# Side-chain swaps in a minibinder against a Staphylococcus helix-turn-helix protein

The target was a helix-turn-helix domain containing protein from Staphylococcus, possibly represented here by a single domain. The binder was a 92-residue minibinder.

Target sequence: MIKNLADFTEEERQKAMERYYILEPYFKKLKSVRGVSESAKVPNRKLYNWISRYKNDGLVGLIDKTRKDRNRIKIEESTIKFVQNEYFSNRGISIASIHRKTKQWCNNNTLSEPSYYQVYNIIK

Starting design: HFPIFDRFIDTFMEEFARGDPDLDLLREVTREAVAEAERRAEESEDDPEIEELYEQLADLQEDGEEFLADEDDLHTMFDIRSDLLDQLEALQ

Folding the sequences together gives this model.
């Protein structure tokens, strides 16, 4: 788990607050992501990245850190087998549908949920 | 319940994995996914929470091409989309 805000410099904390204020109209449902992008002159994809980080880690997630944010969670063998079974047992089923079913199955079995990308890689 | 939206994300992933995405194809699935999300938002105008989720899904999918810049951007789009659909499934 990442440490609290006190573990970062004042400059890092201030940048995170600036990003939060840029996003605030979106969180208050006053503007779409596109609306924020146009007014704040921040590319849409950066705003989506910030939103995702904020949902996961709060203000700490808005701190500008260079690290790999890929889904590196090791997937249980039983989850891999569930994904493969769904794919081969259901004619024409999409990977996105398998991903949703796998998340539900993992929750029901108290297992870590895989990402869409991890499910895609299991099948491909 | 989400075949058109599923086709959108699966197509984006496959074209990205190929390394030379067919932009005409991606724009086709984008138009279909955005139109469907907008239609469902319109059909849900009596339920503001569901309507808003479909509007957010439409906006996200409309911006899909911007996420092709690298793998981390695609992962972000996939995660946000997955969360929106989870919420929609829970409310319907």

All structures and outcomes were computed, not measured, and each change in binding reflects how a structure prediction model rated that variant's interface.

The starting design met the target mainly through helices 1, 3 and 4. On helix 1, D6, I9, D10 and M13 lay against target residues S94 to A96, R100 and the tyrosines Y116, Y117 and Y120. Helix 3 set L60 and F67 against target Y48 and paired E62 and D63 with target R34. Helix 4 spanned both patches, with acidic side chains reaching target K55, R70 and K103. This design was the first running best.

## Trial 1: D10→A and A17→L

With D10→A and A17→L, both in helix 1, the design ranked worse. Binder D10 had rested on target I95 and hydrogen-bonded to Y116 and the backbone of I95 and A96, whereas binder A17 had only grazed target Y120. The variant could not be placed reliably. Alanine cannot replace a carboxylate's hydrogen bonds, and leucine needs more room than alanine, so either swap could have been responsible. Neither was kept.

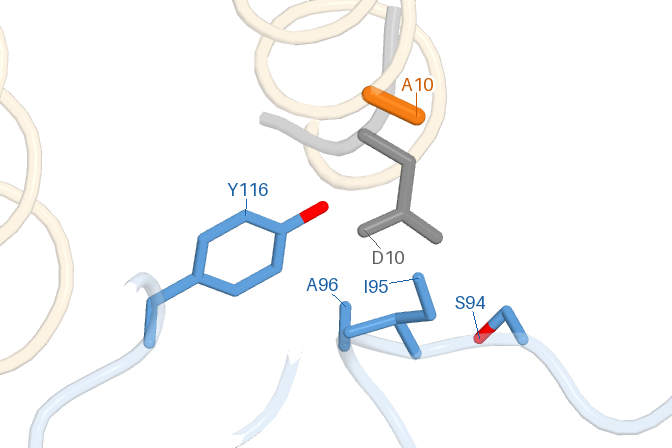
The D10→A swap, with the old side chain in gray, the new one in orange, and target S94, I95, A96 and Y116 in blue. These views use one predicted model apiece and draw its polar contacts as dashes; the text follows the consensus of the predictions, so the two can differ.

## Trial 2: D6→N and D63→N

Pairing D6→N in helix 1 with D63→N in helix 3 made predicted binding far weaker, and both were dropped. Binder D6 had formed a salt bridge with target R100, hydrogen-bonded to S94 and touched A96. Binder D63 had paired with target R34 and hydrogen-bonded to N44. No dependable binding mode emerged. Asparagine keeps aspartate's size but is neutral, which suggested that charge mattered at one or both sites.

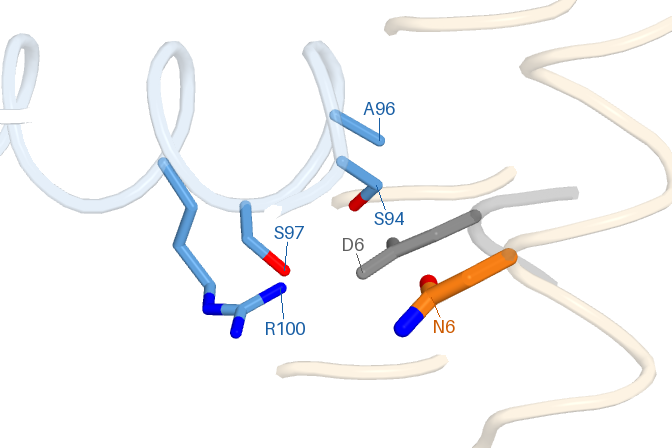
The D6→N swap beside target S94, A96, S97 and R100.

## Trial 3: Q56→E

Q56→E in helix 3 was predicted to be highly damaging and was discarded. The glutamine had hydrogen-bonded to target Y26, and with glutamate the binder's position became uncertain. Glutamate has nearly the same shape but cannot donate a hydrogen bond, and its charge is costly to shield from water. Either difference might have mattered, although the old contact hardly explained so large a fall.

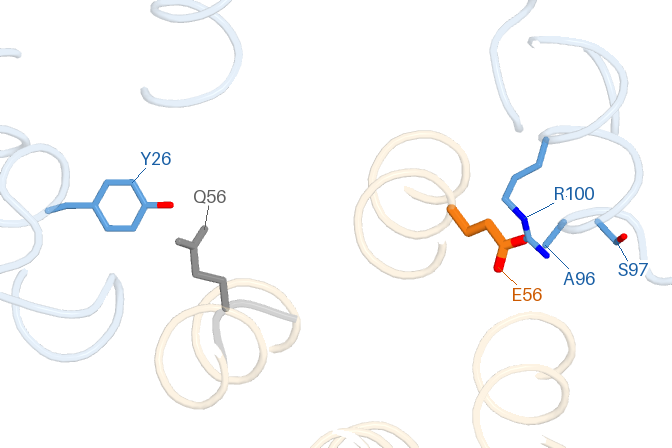
The Q56→E variant laid onto the running best's pose, with target Y26, A96, S97 and R100.

## Trial 4: M13→W and D86→Y

The variant carrying M13→W in helix 1 and D86→Y in helix 4 was a far poorer predicted binder. Binder M13 had nestled among target Y116, Y117 and Y120, and binder D86 had formed a salt bridge with target K103. The new complex was too uncertain to interpret. A rigid indole may not have fitted where flexible methionine did, and tyrosine gave up a charge, but the effects could not be separated. The starting design stayed.

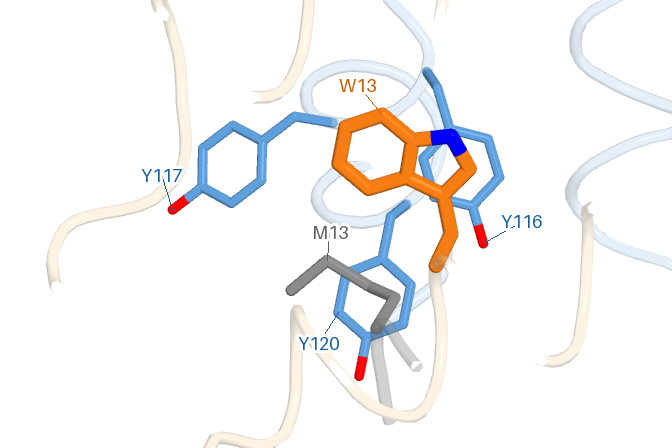
The M13→W swap overlaid on the running best's pose, among target Y116, Y117 and Y120.

## Trial 5: D63→T

On its own, D63→T in helix 3 ranked far worse and was set aside. The aspartate had engaged target R34 and N44, while the threonine variant had no trustworthy placement. Threonine is neutral, shorter and branched near the backbone, which helices tend to disfavor. Lost negative charge, shared with the asparagine of trial 2, was a plausible cause, though a disturbed helix could have contributed.

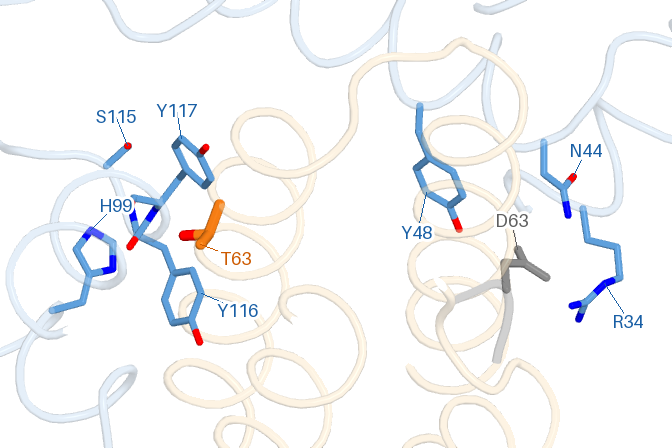
The D63→T swap superimposed on the running best's pose, with target residues including R34, N44 and Y48.

## Trial 6: L60→I

L60→I in helix 3 was predicted to be tolerated, ranking about level with the running best. Isoleucine leaned on target Y48 as leucine had, suggesting that either hydrophobic shape would serve. Elsewhere, a close approach between the like charges of binder R81 and target R100 disappeared without evident benefit. The swap was not carried forward.

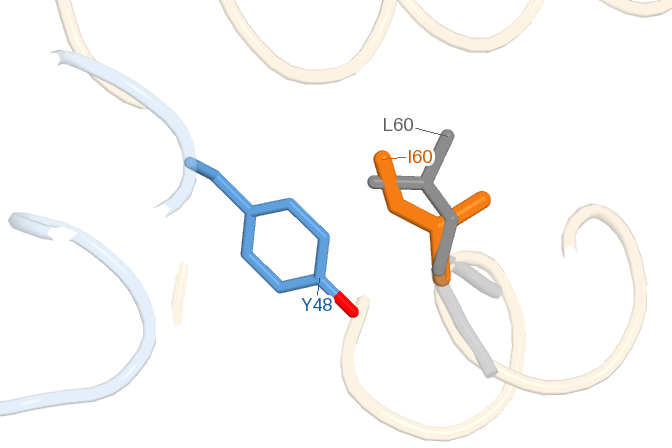
The L60→I swap next to target Y48.

## Trial 7: D63→N and S82→N

D63→N in helix 3 and S82→N in helix 4 gave a design predicted to bind far worse, and neither was retained. Binder D63 had contacted target R34 and N44, and binder S82 had hydrogen-bonded to target K103. What the asparagines did could not be established. The result matched the earlier variants that neutralized position 63, but the larger side chain at 82 may also have played a part.

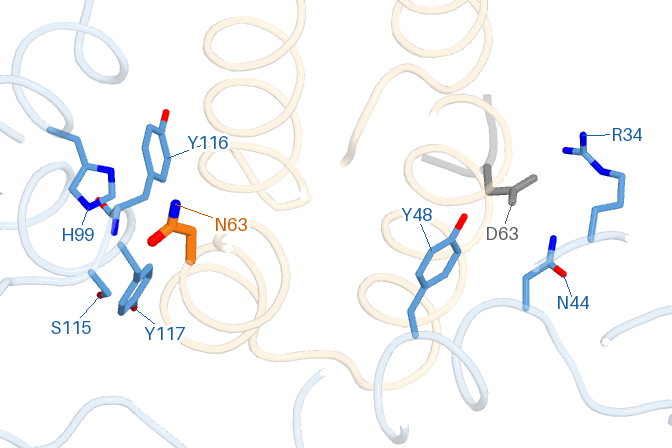
The D63→N swap laid onto the running best's pose, with target residues including R34, N44 and Y48.

## Trial 8: M13→K

Predicted binding was much weaker after M13→K in helix 1, so methionine stayed. It had lain against target Y116, Y117 and Y120, and the lysine variant found no convincing fit. Lysine is similarly long and flexible, and can interact favorably with aromatic rings, but its charged tip is costly to bury. This tyrosine cluster probably preferred a nonpolar partner, especially on a target face already rich in positive charge.

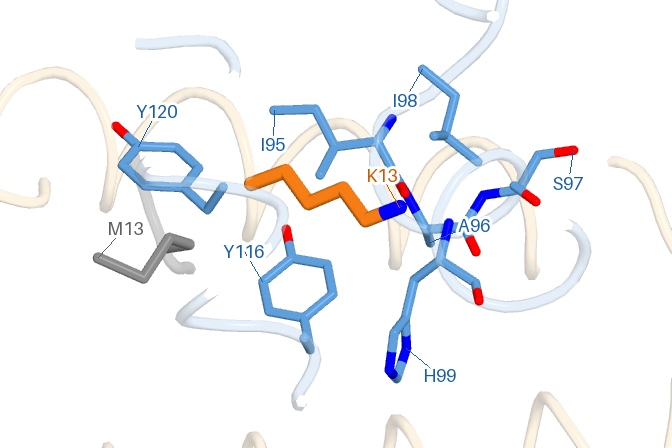
The M13→K swap overlaid on the running best's pose, with target I95 to H99, Y116 and Y120.

## Trial 9: H75→F and I80→Y

Together, H75→F and I80→Y in helix 4 were predicted to be advantageous. Binder F75 kept the histidine's contact with target Y117, now through a more hydrophobic ring. Binder I80 had touched target Y48, and Y80 retained that contact while reaching target I51 and hydrogen-bonding to target Y26.

Nearby, binder D72 gained a hydrogen bond to target N49, and binder D73 settled against target R45. Binder E71 lost its hydrogen bond to target Y117, and binder T76 left target Y48. Fuller aromatic packing on a tyrosine-rich surface may have explained the gain, though neither swap could be credited alone. Both were carried forward in the new running best.

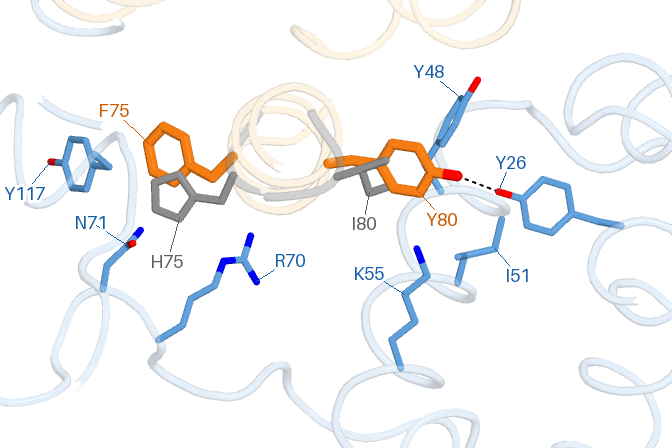
The I80→Y and H75→F swaps, with target residues including Y26, Y48, I51 and Y117.

## Trial 10: Q56→E and D79→N

Adding Q56→E in helix 3 and D79→N in helix 4 produced a much poorer predicted binder, which was dropped. In the running best, Q56 only brushed target Y26 and Y48, while binder D79 formed a salt bridge with target R70. The variant's contacts were unresolved. Q56→E had already fared badly in the starting design, so the loss could not be assigned to the missing charge at 79 from this trial.

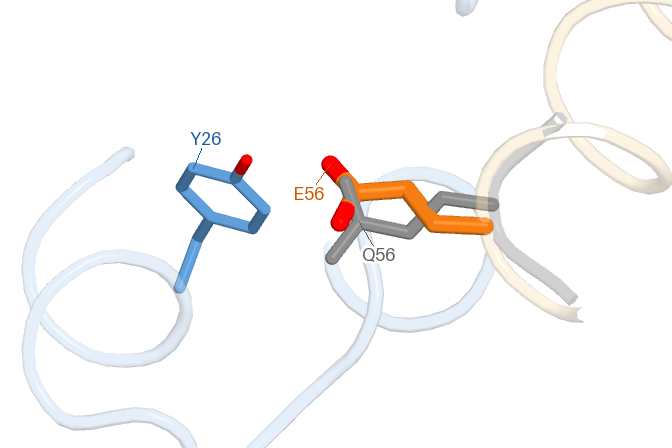
The Q56→E swap superimposed on the running best's pose, near target Y26.

## Trial 11: D59→G and F78→W

The combination of D59→G in helix 3 and F78→W in helix 4 ranked far worse and was not kept. Binder D59 had paired with target R34, and binder F78 had rested on target Y116. No reliable arrangement was found afterward. Glycine removes the charge and tends to loosen a helix, while tryptophan may have crowded a site suited to phenylalanine. Either could have accounted for the result.

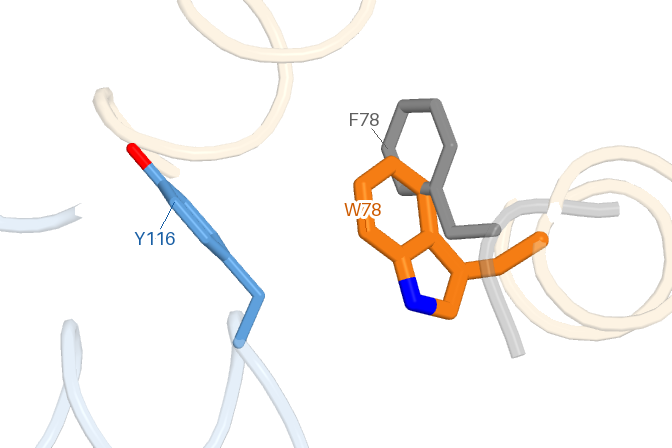
The F78→W swap beside target Y116.

## Trial 12: D86→S

D86→S in helix 4 was predicted to be severely damaging, leaving the running best unchanged. The aspartate had formed a salt bridge with target K103, and the serine variant could not be positioned with any certainty. A short, neutral hydroxyl is a weak substitute for a carboxylate facing lysine. The charge therefore seemed important, consistent with trial 4, where tyrosine had replaced it.

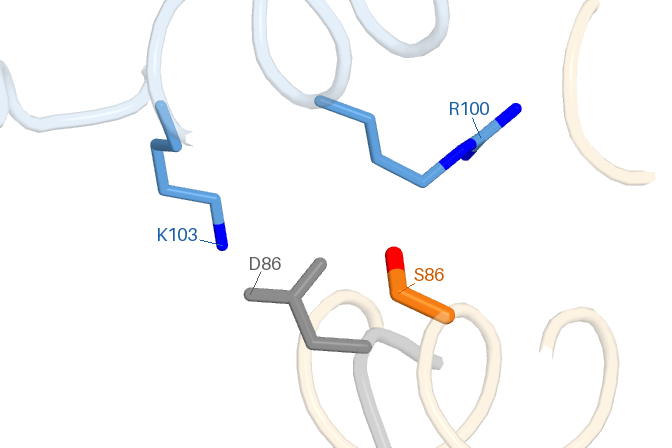
The D86→S swap laid onto the running best's pose, with target R100 and K103.

## Trial 13: D72→P and D73→W

With D72→P and D73→W early in helix 4, the design was predicted to bind much worse. Binder D72 had touched target R67, hydrogen-bonded to N49, and held R70 through a salt bridge and a backbone hydrogen bond. Binder D73 had paired with target R45 and K46 and also hydrogen-bonded to N49. The variant lacked a credible binding mode. Removing both acids probably dismantled this polar network, and proline's rigidity or tryptophan's bulk may have added strain. Both aspartates stayed.

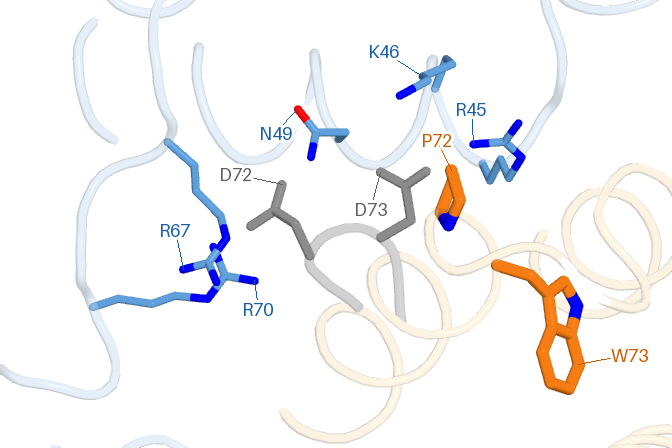
The D72→P and D73→W swaps overlaid on the running best's pose, with target R45, K46, N49, R67 and R70.

## Trial 14: D72→N and D86→A

Far weaker predicted binding followed D72→N and D86→A in helix 4, and the pair was discarded. These aspartates had formed salt bridges with target R70 and K103, respectively, which neither replacement could make. The new contacts were uncertain. Given trial 12, the loss at 86 might have sufficed, so whether asparagine was acceptable at 72 remained open.

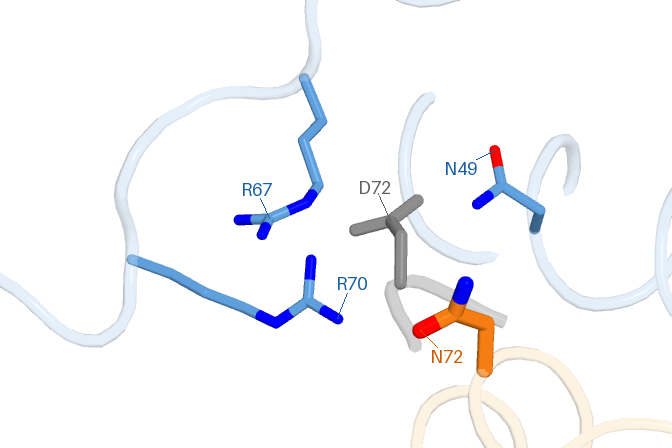
The D72→N swap superimposed on the running best's pose, with target N49, R67 and R70.

## Trial 15: D79→N

Tried alone, D79→N in helix 4 ranked far worse and was not adopted. The aspartate had paired with target R70, and the variant had no well-defined position on the target. Because the shape hardly changed, the carboxylate's charge or its way of accepting hydrogen bonds was the likely requirement. This swap could thus have contributed to the result of trial 10.

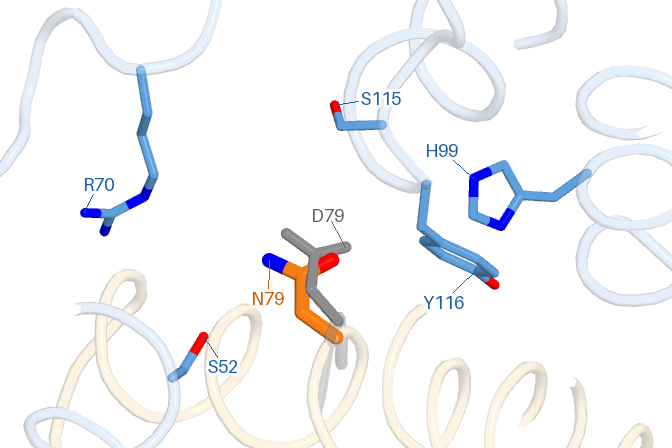
The D79→N swap with target S52, R70, H99, S115 and Y116.

## Trial 16: F67→E

F67→E in helix 3 gave a far better predicted binder and became the running best. The phenylalanine had lain against target R45 and Y48, yet the glutamate made no consistent contact with the target. Elsewhere, binder D6, I9 and E71 gained packing against target S94, A96 and R67, respectively. Binder F2 left target R100, and binder D63 lost its bonds to target R34 and N44.

These contacts did not readily explain so large a gain. Extra negative charge near a basic surface may have helped, or removing the ring may have let the binder settle differently. The release of D63 also cautioned against attributing the earlier losses at that position solely to its salt bridge.

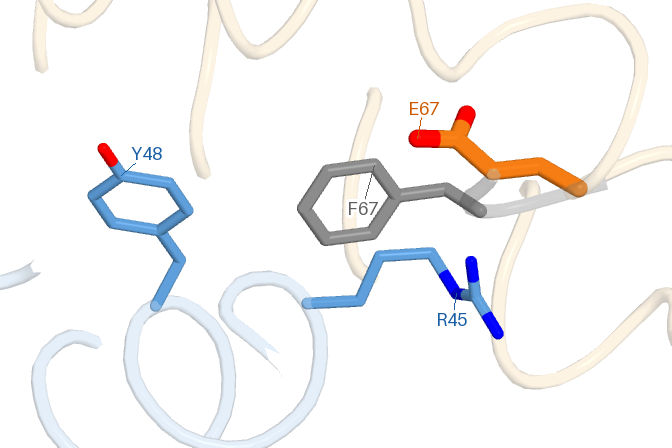
The F67→E swap near target R45 and Y48.

## The final design

The best design overall came from trial 16 and carried F67→E, H75→F and I80→Y. It ranked far better than the start, and its interface was predicted with confidence.

Final sequence: HFPIFDRFIDTFMEEFARGDPDLDLLREVTREAVAEAERRAEESEDDPEIEELYEQLADLQEDGEEELADEDDLFTMFDYRSDLLDQLEALQ

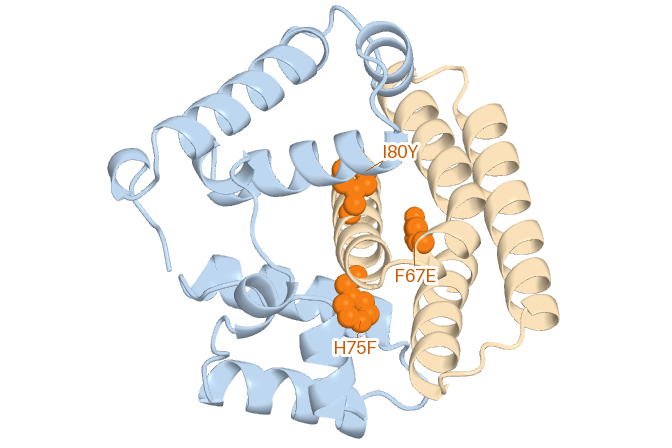
The whole final complex, with the target in pale blue, the binder in pale orange, and the changed side chains E67, F75 and Y80 as orange spheres.

## What this target wants from a binder

The predictions favored aromatic and nonpolar side chains against the target's tyrosines. In the final design, binder I9, M13, F75 and F78 covered the patch formed by target Y116, Y117 and Y120, while binder L60, M77 and Y80 met target Y48. F75 and Y80 were favored as a pair, methionine was preferred to lysine at 13, and leucine or isoleucine served at 60.

Around these patches, the predictions favored acids facing the target's arginines and lysines. Single swaps supported aspartate at binder 86, paired with target K103, and at 79, which ended up against target S115 and hydrogen-bonded to the backbone of Y116. Aspartate was also preferred at 63, at least in the starting design. Binder D6, D59, D72 and D73 paired with target R100, R34, R70 and R45, respectively, and binder D10 held the backbone of target I95 and A96, but support for these came only from combined swaps.

The predictions argued against neutralizing these acids and, less conclusively, against tryptophan at binder 13 or 78. Added negative charge was favored only in the right place: glutamate ranked far worse than glutamine at 56, but far better than phenylalanine at 67.